Engineer: The target is a DUF2203 domain-containing protein from Verrucomicrobiae.

Target sequence: MKHRRHYNLKEARDLIPQLEVWLSDLLLLSQSQVRYGSWQKAMFAQGYDLGGMAANTSIKELHQLKSIMNRLKANDLVLVDLQKGRVDFPSLLGGKEVYLSWEKGETDITHWHEVSSHYC

Starting minibinder: QEEERERLKRRLKNVRGWLRAYKEKYKILREDWPDNTNDPFFQMLIKNLKELAKEFIEFFEKKVKELEEEAQ

Backbone model:
Amino acid sequence: MKHRRHYNLKEARDLIPQLEVWLSDLLLLSQSQVRYGSWQKAMFAQGYDLGGMAANTSIKELHQLKSIMNRLKANDLVLVDLQKGRVDFPSLLGGKEVYLSWEKGETDITHWHEVSSHYC
Amino acid sequence: QEEERERLKRRLKNVRGWLRAYKEKYKILREDWPDNTNDPFFQMLIKNLKELAKEFIEFFEKKVKELEEEAQ
């Protein structure tokens, strides 16, 4: 068994509302970090000072991004694709470890695959 | 002369503040991240942010040195 926690379908479905929030925030924070970094270097090369508030905001957002990743890890969730918002839930099918696959925007969980055939 | 020197001191204080901020950002990016993803987009994002923070550190270290020499 690769994972400590295994979800049944009800448990995975119950987490969908929280996952929608976490994945949305994770994507927005990631995009914000990219935009901020590109602008700051160009502005300082031209002699502009963006002020300490912008740097503090960027640090706060990076902490938030890491916090969301840690929350996914603490729930034994696998982030498969950030841009699509795809997550795998460790589960059991006939005593064999599998992944229940869910993608952001889907109202239910209808896909699964074996752990050894995909993730490793 | 005195007014210009005070302007340089303010500039130096601000640039040192930015240097400290980017050093903290680099530390966060370098520290252990959870290993629950092999998503190439996420891995490249963290790598690129880390490299960019290092570039800013180098840029601001150079700027601090230039301002310190100007302010002597």

Analyst: All structures and outcomes here are computed, and none is measured in an assay.

Engineer: What does Glu31Phe/Pro34Val/Thr37Ala/Phe56Leu do to the binder? On the target, Glu31 touches Lys66, Pro34 meets Met69, Asn70 and Lys73, Thr37 hydrogen-bonds to Leu79's backbone, and Phe56 meets Gln40 and Lys41.

Analyst: It is predicted to bind more weakly, so the starting design remains our template. Val34 and Leu56 lose steady contact and Ala37 cannot make threonine's bond, any of which may matter.

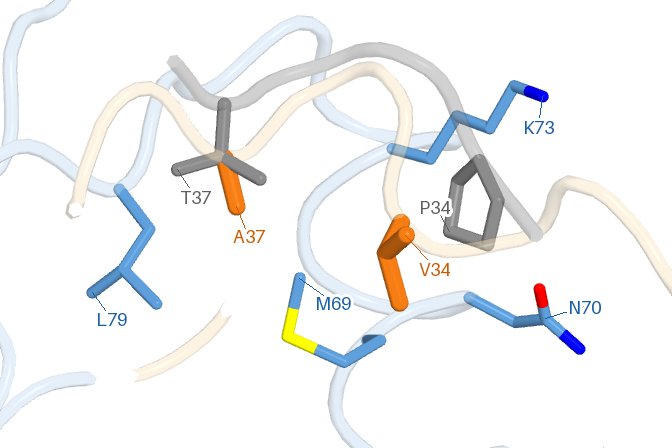
Thr37Ala and Pro34Val by target Met69, Asn70, Lys73 and Leu79, with old side chains gray, new ones orange and target residues blue. Dashes in these pictures mark polar contacts in a single prediction; only those that persist from model to model count as bonds in the text.

Engineer: And Pro34Leu/Asp39Glu/Leu52Phe/Phe60Tyr? Besides the proline's contacts, Asp39 lies against target Val80 and Asp81, Leu52 against Gly37, and Phe60 against Phe44.

Analyst: Predicted affinity falls. Tyr60 bonds to target Gly51, but Leu34 disengages and Glu39 stays near the like-charged Asp81. Losing proline's rigidity may contribute.

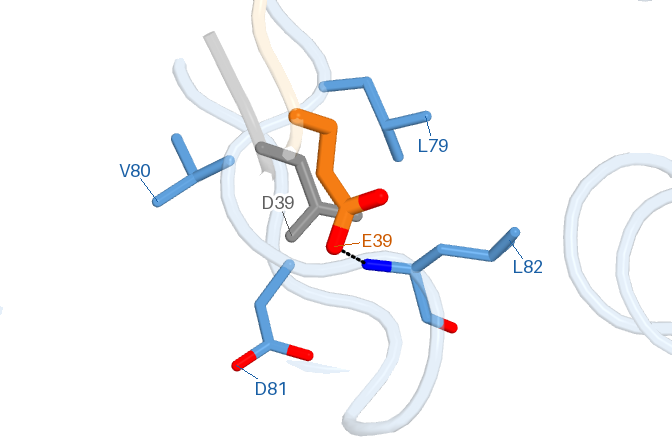
Asp39Glu beside target Leu79, Val80, Asp81 and Leu82.

Engineer: What about Pro34Ala/Phe41Leu/Phe42Gln/Leu45Trp? In the binder's second helix, Phe41 covers target Leu82 and Gln83, Phe42 covers Leu65 and Met69, and Leu45 touches Ser30.

Analyst: This variant ranks far lower. No reliable pose emerges, so contacts cannot explain it. Polar glutamine may suit that hydrophobic patch poorly.

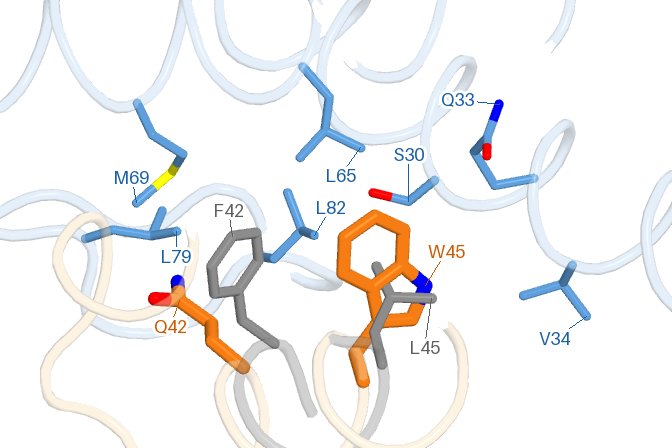
Phe42Gln and Leu45Trp overlaid on the template's pose, near target Ser30, Leu65 and Met69.

Engineer: How does Ile28Val/Pro34Phe/Thr37Met/Phe60Tyr fare? Ile28, in the first helix, rests on target Leu62 and His63, and its backbone bonds to Lys66.

Analyst: It is expected to hurt. Val28 keeps only Leu62, Phe34 grazes Met69, and Met37 loses threonine's bond. Thinner packing is a plausible cause.

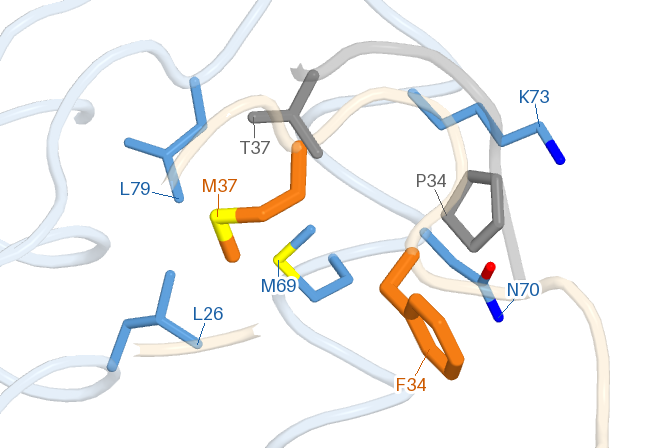
Thr37Met and Pro34Phe near target Met69, Lys73 and Leu79.

Engineer: Take Tyr22Thr/Ile28Gln/Thr37Val/Glu55Trp. Tyr22 hydrogen-bonds to target Gln40, and Glu55 pairs with Lys41.

Analyst: Predicted affinity decreases sharply. That bond and salt bridge disappear, Gln28 leaves target Leu62 and His63, and Val37 only brushes Leu79. The losses probably add up.

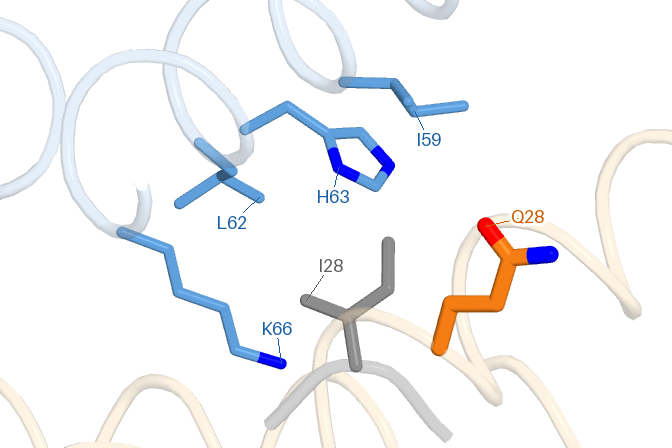
Ile28Gln beside target Ile59, Leu62, His63 and Lys66.

Engineer: And Trp18Asp/Tyr22Arg/Trp33Lys/Phe56Gln? Trp18 covers the target loop from Leu50 to Gly52, while Trp33 lies across Leu62, Leu65, Lys66 and Met69.

Analyst: It ranks lower. Asp18 bonds to that loop's backbone and Arg22 still reaches target Gln40, but Lys33 finds no lasting partner, perhaps because it is positively charged like target Lys66.

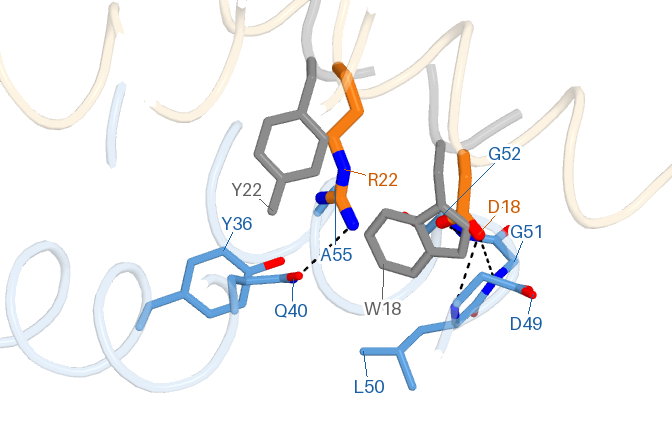
Trp18Asp and Tyr22Arg near target Gln40, Leu50, Gly51 and Gly52.

Engineer: What if those tryptophans change through Trp18Asp/Trp33His/Pro34Met/Phe41Trp?

Analyst: Predicted affinity is about unchanged. Asp18 again bonds to the target backbone, His33 bonds to Asn70, Met34 reaches Leu65, and Trp41 meets Ser30. Histidine and methionine may share Trp33's former job.

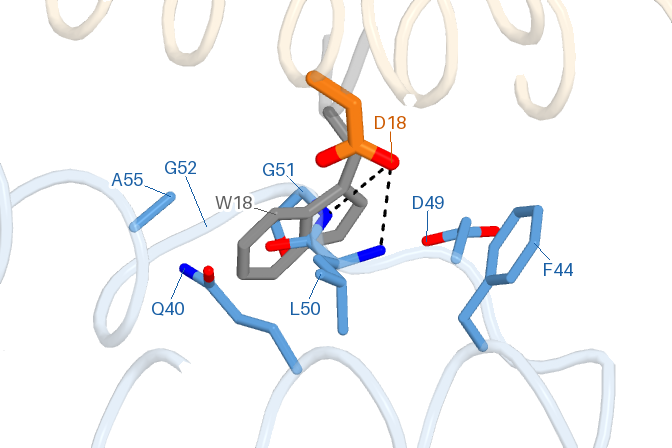
Trp18Asp beside target Asp49, Leu50, Gly51 and Gly52.

Engineer: Consider Asn14Val/Tyr22Leu/Phe56Asn/Phe59Gln. Asn14 grazes target Asp49, and Phe59 leans on Phe44.

Analyst: It ranks level with the template. Val14, Leu22 and Gln59 touch the same target partners, while Asn56 makes only glancing contact. These aromatic rings appear replaceable.

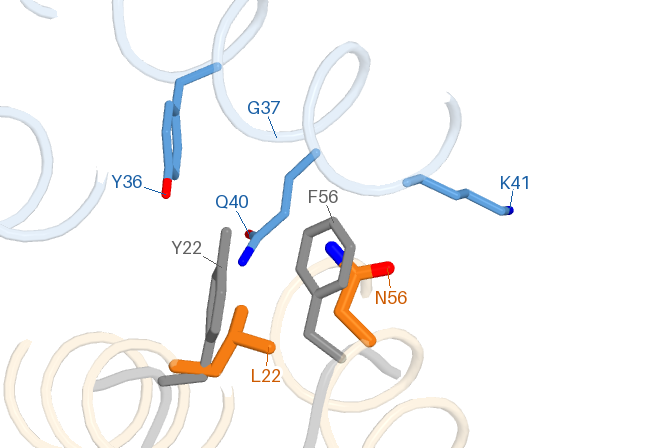
Phe56Asn and Tyr22Leu near target Gly37, Gln40 and Lys41.

Engineer: What of Asp32Pro/Pro34Ile/Asp35Glu/Phe42Trp? Asp32's backbone bonds to target Lys66, and Asp35 forms a salt bridge with Lys73.

Analyst: Predicted affinity holds steady. All three mutated loop residues disengage, while Trp42 retains target Leu65 and Met69. A new salt bridge from binder Glu31 to target Lys66 may compensate.

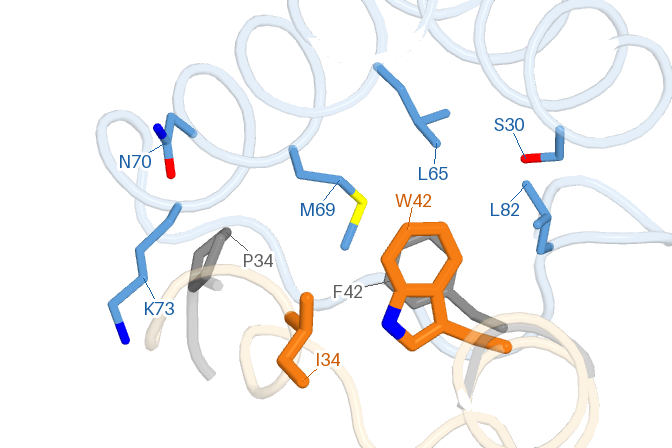
Phe42Trp and Pro34Ile near target Leu65, Met69 and Lys73.

Engineer: And Asn14Arg/Trp33His/Asn36Val/Phe56Asn? Asn36 touches target Lys73 and bonds to the backbones of Leu77 and Leu79.

Analyst: It is predicted to bind much more weakly. Val36 loses the Leu77 bond, and His33 hardly reaches Met69. Histidine was tolerated alongside Met34, so its surroundings probably matter.

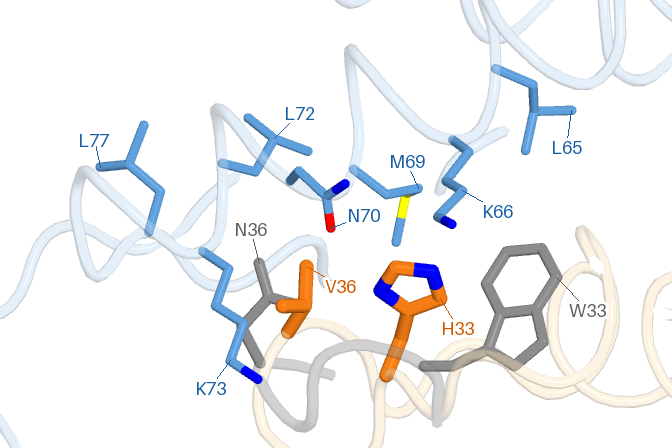
Asn36Val and Trp33His near target Met69, Lys73 and Leu77.

Engineer: How about Leu29Phe/Asp35Asn/Leu45Val/Leu52Ile? The leucines touch target Leu62, Ser30 and Gly37, respectively.

Analyst: Predicted affinity decreases. Those contacts survive and Val45 adds target Val34, but Asn35 trades the Lys73 salt bridge for a hydrogen bond. Other variants lose that bridge harmlessly, so the cause is unclear.

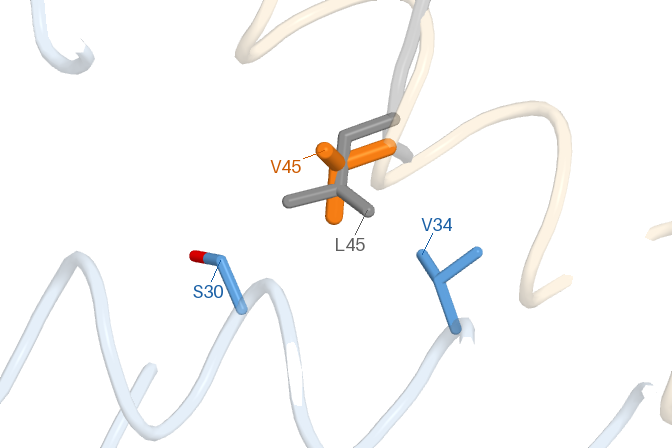
Leu45Val beside target Ser30 and Val34.

Engineer: What does Ala21Val do alone? The alanine scarcely reaches target Ala55 and Ile59.

Analyst: The ranking barely moves. Valine now packs against both, apparently adding too little to count.

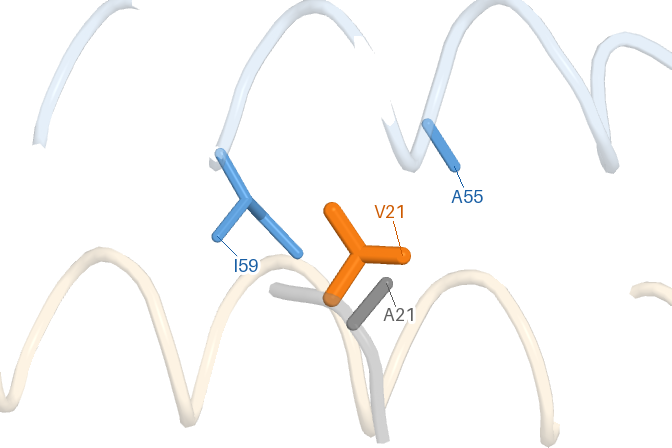
Ala21Val beside target Ala55 and Ile59.

Engineer: And Asp32Asn/Asn38Phe/Asp39Glu/Glu55Asp? Asn38 only skims target Leu79 and Tyr119.

Analyst: That is expected to hurt. Phe38 gains nothing, and the shorter Asp55 misses target Lys41. Binder Asn36 and Thr37 also lose their bonds to target Leu79, which may loosen the loop.

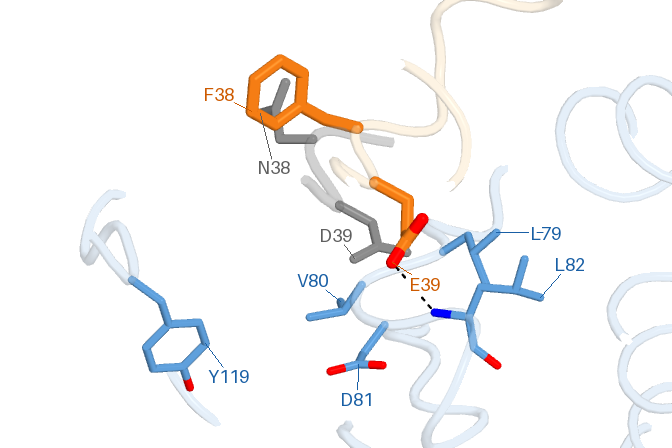
Asp39Glu and Asn38Phe near target Leu79, Asp81 and Tyr119.

Engineer: What about just Asn38Asp at that lightly touching position?

Analyst: Predicted affinity stays much the same. Asp38 still only grazes target Leu79, so its charge probably has little to act on.

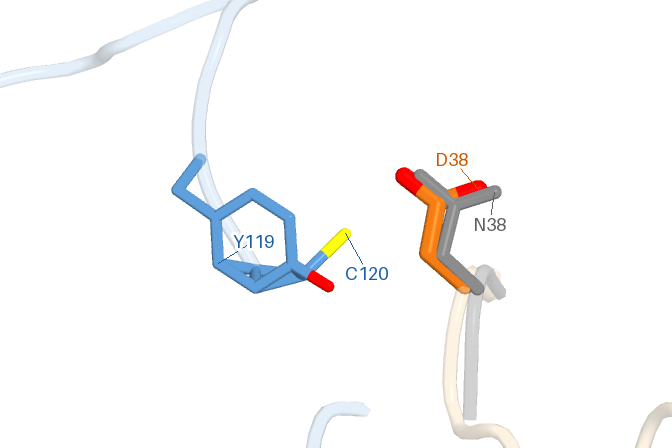
Asn38Asp near target Tyr119 and Cys120.

Engineer: Take Asp35Leu/Asn36Ala/Thr37Pro/Phe56Gln, which replaces the loop residues bonding to target Lys73, Leu77 and Leu79.

Analyst: It ranks about equal. Ala36 and Pro37 lose contact, but Leu35 nestles against target Met69, Leu72, Lys73 and Leu79. Hydrophobic packing seems able to replace those polar bonds.

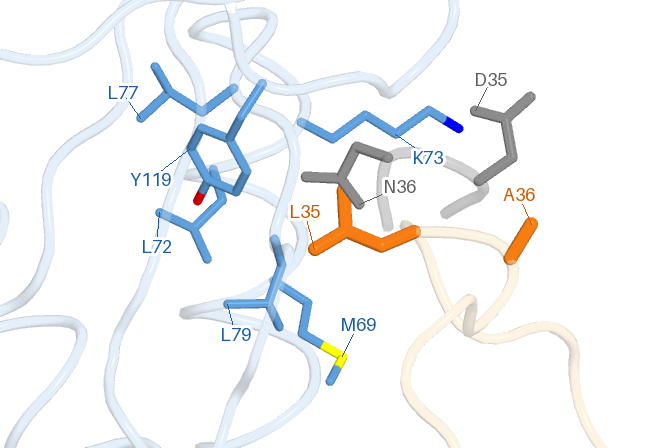
Asp35Leu and Asn36Ala near target Met69, Leu72, Lys73 and Leu79.

Engineer: And Lys25Glu? The lysine, in the first helix, bonds to target Ser58 and touches Leu62.

Analyst: It is predicted to bind more tightly and becomes the template. Glu25 bonds to target Tyr36 and touches Ile59, which binder Ile28 now also reaches. Glutamate can accept the tyrosine's hydrogen bond, although that repacking may matter as much.

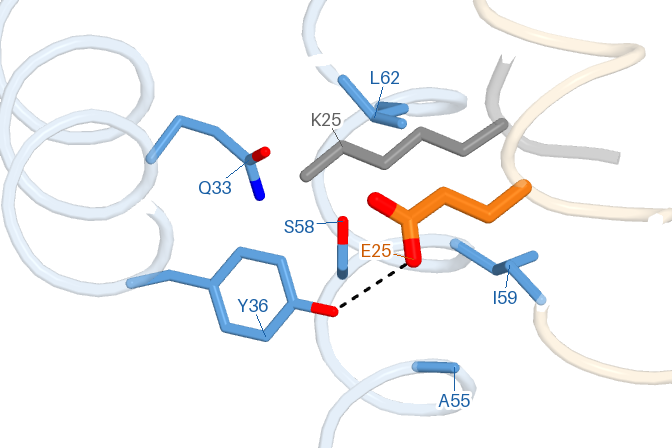
Lys25Glu near target Tyr36, Ser58, Ile59 and Leu62.

Engineer: What does Trp18Asp/Phe42Leu/Leu49Asn/Phe56Lys do on that template? There, Trp18 touches target Asp49, Gly51 and Gly52, Phe42 meets Met69 and Leu82, Leu49 meets Gln33, and Phe56 meets Gln40, Phe44 and Leu50.

Analyst: Predicted affinity rises, and all four mutations are kept. Lys56 forms a salt bridge with target Asp49 and bonds to Gln40. Asn49 bonds to target Gln33, Asp18 to Gly52's backbone, and Leu42 retains Met69. Matching polar partners probably helps, though no mutation can be credited alone. Binder Glu25 now bonds to target Ser58, so its Tyr36 bond seems dispensable.

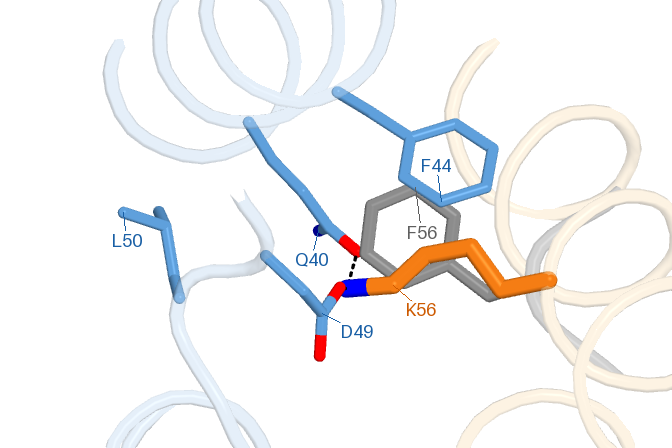
Phe56Lys beside target Gln40, Phe44, Asp49 and Leu50.

Engineer: Which design ranks highest overall?

Analyst: The one carrying Trp18Asp/Lys25Glu/Phe42Leu/Leu49Asn/Phe56Lys: QEEERERLKRRLKNVRGDLRAYKEEYKILREDWPDNTNDPFLQMLIKNNKELAKEKIEFFEKKVKELEEEAQ

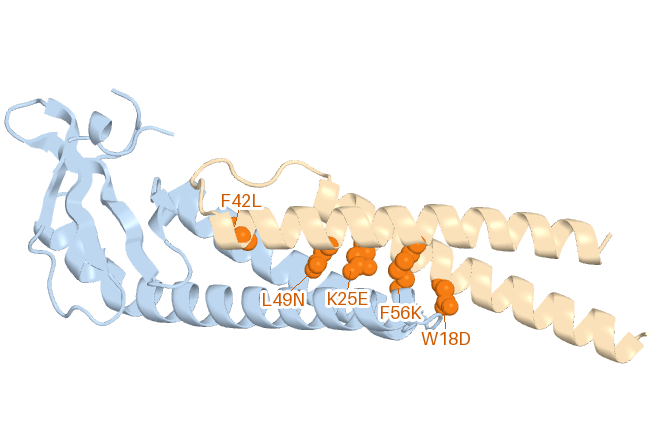
The final complex, with the target pale blue, the binder pale orange and side chains that differ from the start as orange spheres.

Engineer: So what does this target want from a binder?

Analyst: The predictions favor hydrophobic cover for the target's Ile59, Leu62, Leu65 and Met69, supplied by binder Ile28, Leu29, Trp33, Pro34 and Leu42. Binder Phe41 and Leu45 cover target Ser30 and Val34, and Phe59 and Phe60 meet Phe44. Binder positions 35 to 37 can hold the target around Lys73 and Leu79 through either polar bonds or a well-placed leucine.

Elsewhere they favor matched polar groups. Glutamate at binder position 25 is the only gain traced to one mutation, while Asp18, Asn49 and Lys56 are supported as part of a set.

They disfavor stripping the binder's Trp33 or loop contacts without replacement. Variants with valine or glutamine at 28, glutamine at 42 or glutamate at 39 all rank lower, although each carries other mutations that may share the blame.